User: The starting design is a 64-residue minibinder: MRYKRENGRFTPESEEELARDLGRLIKFYNEYIRPDPFDLTDEEIEEKAKEFARELLEGKIRRQ
Its target is a YqcC-like domain-containing protein from Vibrionales: MTAATLFVLLQQLEDELRQSGVWQTAAPAEHALQSTQPFALDTLEPHEWLQWIFLPRMQQMIEQQMTLPSGFLLSPYFEEVWKEREEFAAVMLVLNRIDKVCQ

Modelled complex:
Amino acid sequence: MTAATLFVLLQQLEDELRQSGVWQTAAPAEHALQSTQPFALDTLEPHEWLQWIFLPRMQQMIEQQMTLPSGFLLSPYFEEVWKEREEFAAVMLVLNRIDKVCQ
Amino acid sequence: MRYKRENGRFTPESEEELARDLGRLIKFYNEYIRPDPFDLTDEEIEEKAKEFARELLEGKIRRQ
């Protein structure tokens, strides 16, 4: 996996979140971002976790030339929480691609 | 292919596979994403993942 490939996929993830109408301009409260629950389940919607936690952290790792993580899958969680939300279908395709690159 | 949840389609193996995948994701989140990662054992992560998978598939996302 190369950082350039992941960088492109993260840009596509942002683009699809914007096109799905869920991209926010104001950040959640600081305590919501510091949740100790997986995916900030108690404080954030799934798309908020992607926008405010996942994307900034992954982009930070690329910017800092850190070893990129592997062996994780995003799709099992997001496919389940969005199973009846067809407006996220395009986002799911990008998440599937990220999973393939990061395995 | 997307996994669909319908009456009669859920199986114990599907919940177990989801828990395994969620466990890997929780481990990733704790190691790379959290600002203050905890030193969690694989067994602790597995327990969290099983509880989470169960709640997720039952549609019962409640306070932990």
How does the binder sit on it?

Advisor: The binder has two helices, and its placement on the target is uncertain. All structures and outcomes here are computed rather than measured, with each effect drawn from a comparison of predicted interfaces. Each variant is ranked against the parent sequence, meaning the best design so far.

User: Tell me if I to M at binder position 26 compromises predicted binding.

Advisor: No, predicted binding is about the same, so the parent sequence stays. A branched hydrophobic side chain in the first helix becomes a flexible one, but neither version docks reliably enough to assign contacts.

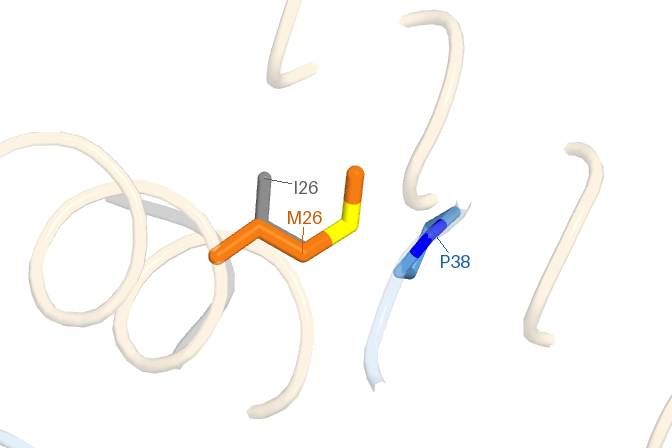
I to M at position 26 near target P38, with the old side chain gray, the new one orange and target residues blue. The close-ups each come from a single predicted structure, whose polar contacts are dashed; the text follows the consensus of the predictions, so the two can differ.

User: Is D to W at position 21, with R to K at position 34, bad news for binding?

Advisor: It is predicted to be neither good nor bad. The first helix trades an acid for a large aromatic ring and a loop keeps its positive charge, while the binder's placement remains unresolved.

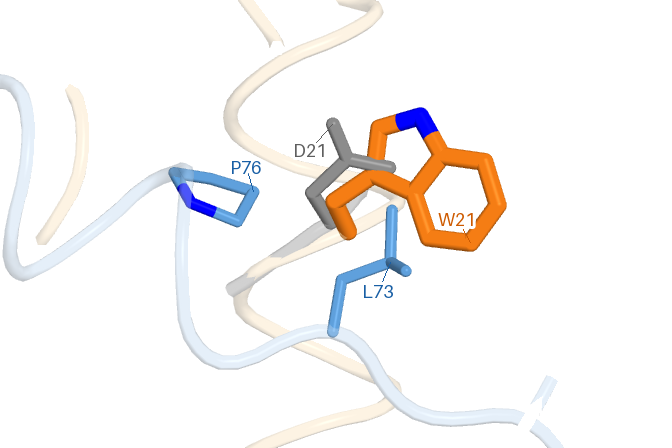
D to W at position 21, with target L73 and P76.

User: Is binding lost with L to E at position 22 and F to M at position 52?

Advisor: Yes, predicted binding declines. There are no dependable contacts to explain why, though adding a charge to the first helix and removing a ring from the second could disturb hydrophobic packing.

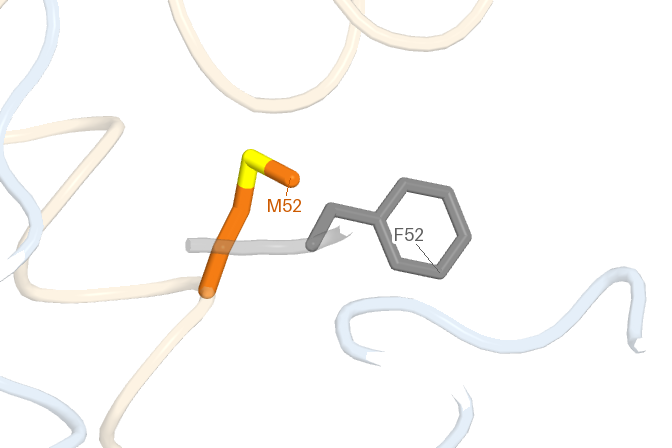
F to M at position 52, with the old binder overlaid on the new pose and no target residue near enough to draw.

User: Do L to M at position 22 and F to Q at position 52 strengthen the binder's hold?

Advisor: No, modelled binding stays roughly where it is, still without a settled pose. Methionine keeps position 22 hydrophobic, which may be easier to accommodate than glutamate, but position 52 also differs between these two variants.

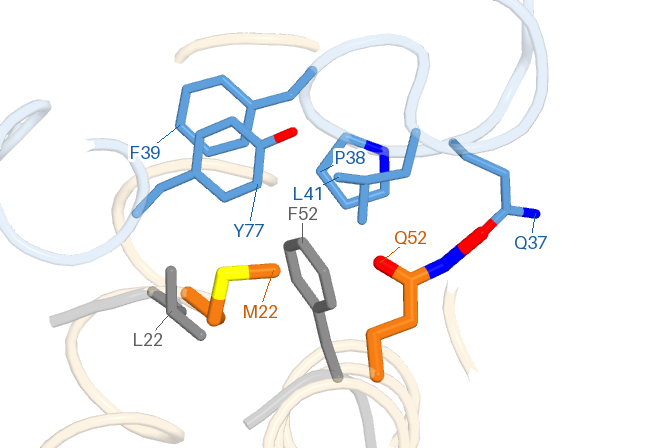
L to M at position 22 and F to Q at position 52, with target Q37, P38, F39, L41 and Y77.

User: Does D to L at position 21 improve recognition of the target?

Advisor: No, predicted recognition is essentially unaffected. Making this first-helix position hydrophobic is not enough to define how the binder docks.

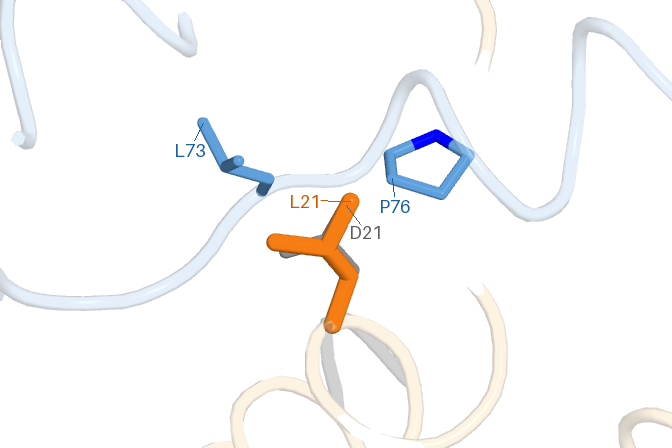
D to L at position 21, with target L73 and P76.

User: Tell me if D to L at position 21 compromises binding when paired with I to Y at position 26.

Advisor: No, computed binding holds about level. With both substitutions in the first helix, the pose remains too uncertain to interpret.

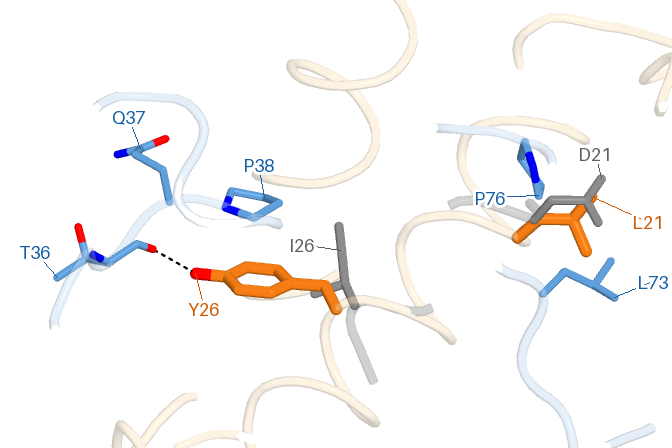
D to L at position 21 and I to Y at position 26, with target T36, Q37, P38, L73 and P76.

User: Are R to E at position 5 and F to E at position 28 bad news?

Advisor: Yes, predicted binding is worse, and the starting design remains the parent sequence. A loop charge reverses and a first-helix aromatic becomes an acid. Either could matter, and no reliable contacts distinguish them.

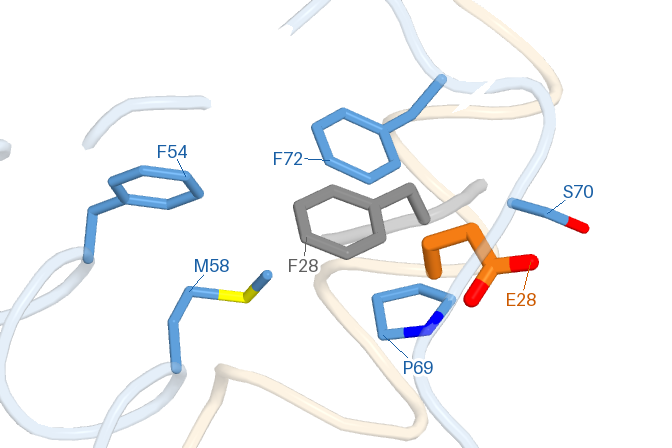
F to E at position 28, with target F54, M58, P69, S70 and F72.

User: Is binding lost with I to Y at position 26 alone?

Advisor: No, predicted binding improves, and this becomes the parent sequence. The binder now has a defined pose, with Y26 resting against target P38. Aromatic rings often stack well on proline, which may help here. The earlier pairing with binder L21 shows no such gain, suggesting that leucine there offsets it.

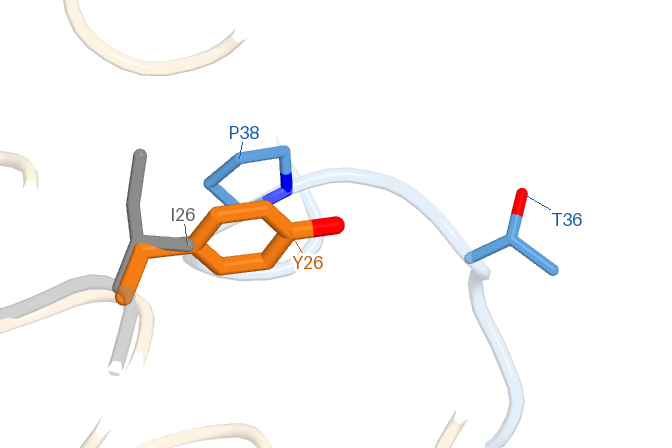
I to Y at position 26, with target T36 and P38.

User: Do Y to E at position 29 and R to G at position 63 strengthen the hold?

Advisor: Yes, predicted binding is far stronger, and both carry forward. In the first helix, Y29 hydrogen-bonds to the backbone of target S35. E29 instead lies against target F39 and W49, hydrogen-bonding to the F39 backbone and to W49. A carboxylate is well suited to accepting such bonds.

In the binder's tail, R63 gives up a salt bridge to target E45 and contact with P46, while G63 bonds through its backbone to target R85. Binder D21 and L22 also gain contact with target P76, and L22 with Y77. The binder seems to settle differently, though neither substitution can take sole credit.

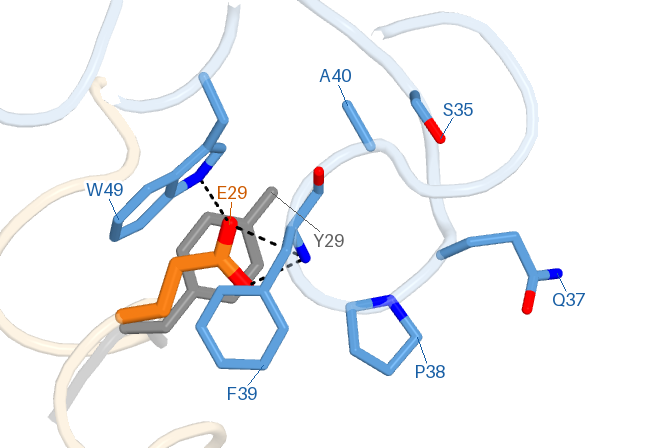
Y to E at position 29, with target S35, Q37, P38, F39, A40 and W49.

User: Do F to Y at position 28 and I to L at position 33 improve recognition?

Advisor: No, modelled recognition is about the same, and neither first-helix substitution is kept. Y28 retains target P69 and F72 but loses F54 and M58. L33 exchanges target I53 for W49, keeping R57 and M58. Binder L57 also replaces F10 against target E80, so the packing appears rearranged without net benefit.

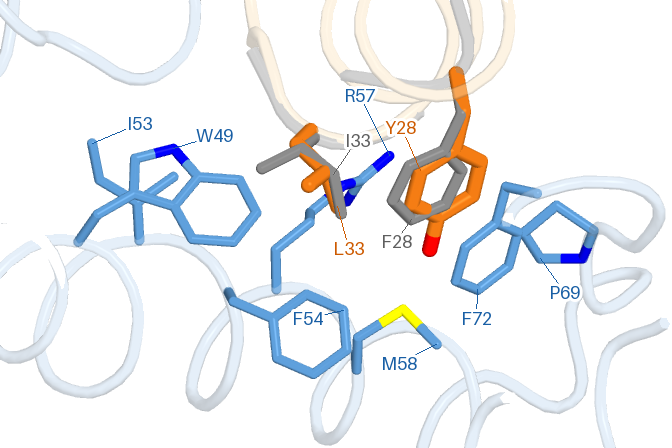
F to Y at position 28 and I to L at position 33, with target W49, I53, F54, R57, M58, P69 and F72.

User: Tell me if R to S at position 24 and Q to Y at position 64 compromise binding.

Advisor: Yes, predicted binding is severely compromised. First-helix position 24 only grazes target G71 either way. At the binder's end, Q64 contacts target V81, whereas Y64 finds no steady partner. Binder F10 and K48 lose their packing against target E80 and P38 respectively, and binder R62 loses its hydrogen bond to the target D42 backbone. These scattered losses suggest a wider disturbance, which either substitution could cause.

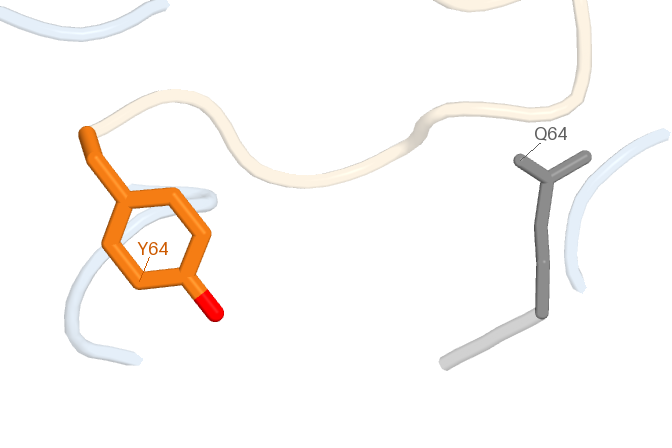
Q to Y at position 64, with the old binder overlaid on the new pose and no target residue near enough to draw.

User: Are F to L at position 10 and Y to I at position 26 bad news?

Advisor: No, they are good news for predicted binding, and both enter the parent sequence. Loop residue L10 lacks the contact F10 makes with target E80, which binder L57 picks up. The restored I26 still meets target P38, so a ring is apparently unnecessary there in this background. Binder I33 loses target I53, and binder K48 loses target Q37 and P38, so the contacts do not readily explain the gain.

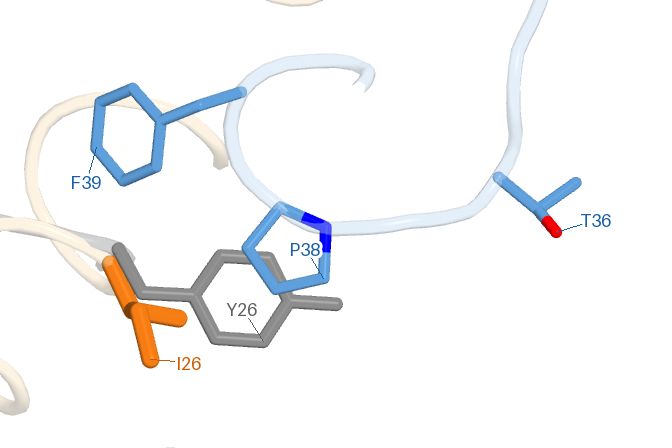
Y to I at position 26, with target T36, P38 and F39.

User: Is binding lost with M to S at position 1 and F to I at position 52?

Advisor: No, a gain is predicted, and both are kept. M1 has no steady partner, and S1 merely brushes target E79. In the second helix, I52 keeps target L41 and Y77 and trades F39 for P38. Binder I26 now reaches target F39 and binder K48 regains target Q37 and P38, although binder L22, L25 and I61 shed contacts. The smaller side chain may let this target loop fit more snugly, but its effect is not isolated.

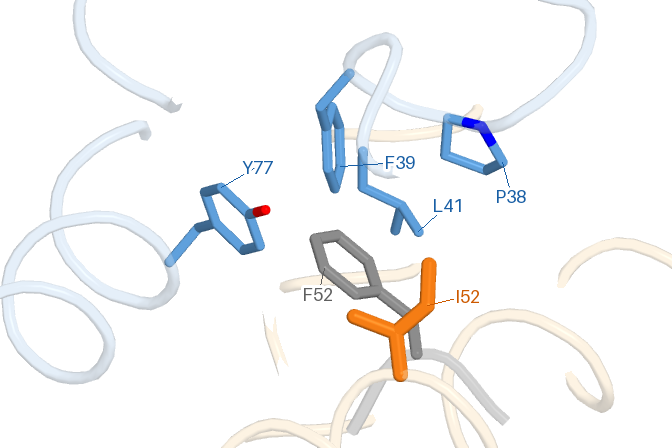
F to I at position 52, with target P38, F39, L41 and Y77.

User: Do Y to F at position 3 and I to W at position 33 strengthen the hold?

Advisor: No, predicted binding gets weaker. Loop position 3 keeps its contact with target P76. Where I33 meets only target R57, W33 also reaches W49, F54, M58, P69, F72 and L74. However, binder F28 loses target F54 and M58 and gains S70 and G71. Tryptophan may be crowding F28 out of its hydrophobic site, so extra contacts need not mean a better fit.

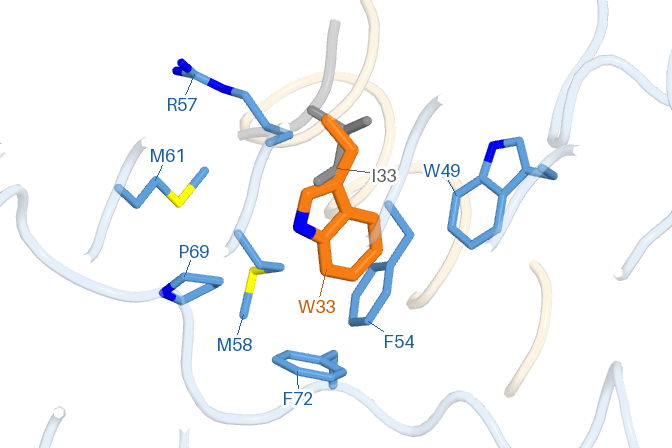
I to W at position 33, with target W49, F54, R57, M58, M61, P69 and F72.

User: Do Y to P at position 3 and R to W at position 24 improve recognition?

Advisor: No, computed recognition worsens. P3 loses the contact Y3 makes with target P76, while W24 only skims target G71. Binder I52 and I61 both lose target Y77. New contacts from binder I33 and F38 apparently fail to compensate, though the blame cannot be assigned to one substitution.

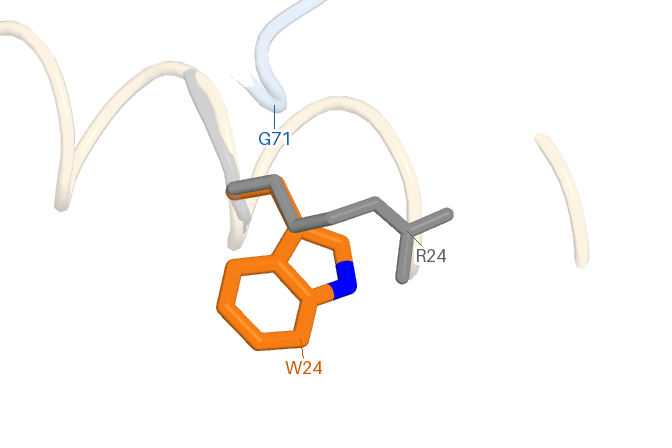
R to W at position 24, with target G71.

User: Tell me if L to R at position 57 compromises binding.

Advisor: No, predicted binding is intact, though without a gain the parent sequence stays. This second-helix position loses target E80, and binder I52 loses target Y77. Meanwhile binder L18 meets E80 and binder S1 hydrogen-bonds to target E79, which may balance the losses.

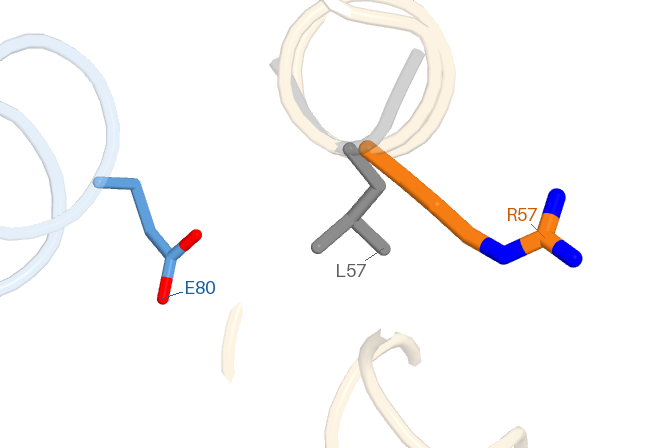
L to R at position 57, with target E80.

User: Is L to K at position 56 bad news?

Advisor: Yes, predicted binding is far worse. From the second helix, L56 nestles among target Y77, E80 and V81, whereas K56 keeps only Y77. Binder I61 also loses target Y77 and V81, and binder R62 loses target T43. Despite the nearby acid, this site appears to need hydrophobic packing, and a charge there may unsettle the binder's tail.

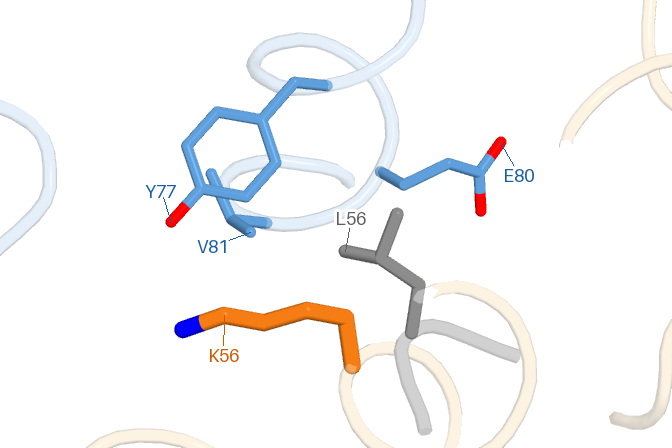
L to K at position 56, with target Y77, E80 and V81.

User: Is binding lost with R to K at position 24 and K to A at position 48?

Advisor: No, it is predicted to be preserved, and the parent sequence stands. K24, like R24, lightly brushes target G71 and F72. In the second helix, A48 gives up a hydrogen bond to target Q37 and contact with P38, suggesting that these contribute little.

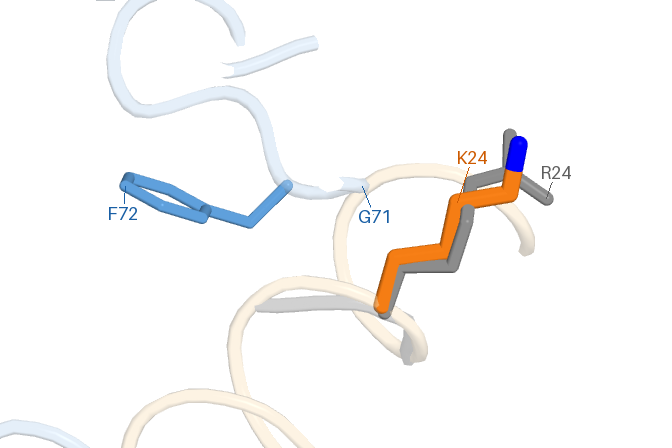
R to K at position 24, with target G71 and F72.

User: Which design ranks best overall?

Advisor: The best has a confidently predicted interface and ranks far above the start. It carries M to S at position 1, F to L at position 10, Y to E at position 29, F to I at position 52 and R to G at position 63, with position 26 back at isoleucine.
Its sequence is: SRYKRENGRLTPESEEELARDLGRLIKFENEYIRPDPFDLTDEEIEEKAKEIARELLEGKIRGQ

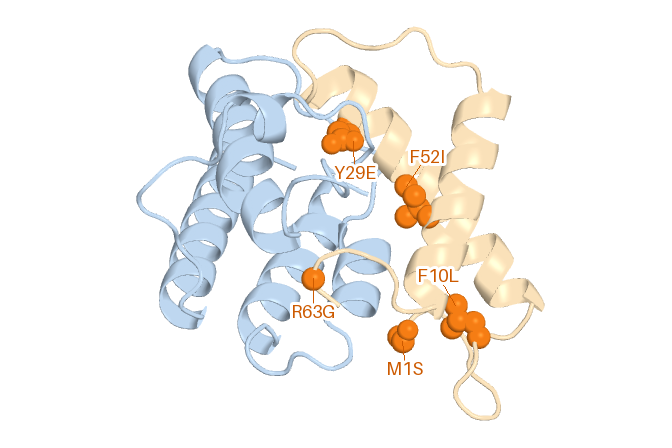
The final complex, with the target pale blue, the binder pale orange and side chains that differ from the start as orange spheres.

User: What does this target want from a binder?

Advisor: The predictions favor hydrophobic packing around a polar anchor. On the binder's first helix, E29 hydrogen-bonds to target W49 and the F39 backbone. Aliphatic L25 and I26 also meet target F39, and aromatic F28 fits among target F54, M58, P69 and F72. Binder L22, I52, L56 and I61 gather aliphatic side chains around target Y77, with L56 the clearest individual requirement. The favored tail has R62 bonding to the target D42 backbone, a flexible G63 by target R85, and Q64 against target V81.

Binder positions 48 and 57 appear tolerant, whereas the predictions strongly disfavor lysine at 56. On the less certain evidence of paired substitutions, they also argue against glutamate at 22 or 28, proline at 3, tryptophan at 33, and especially serine at 24 combined with tyrosine at 64.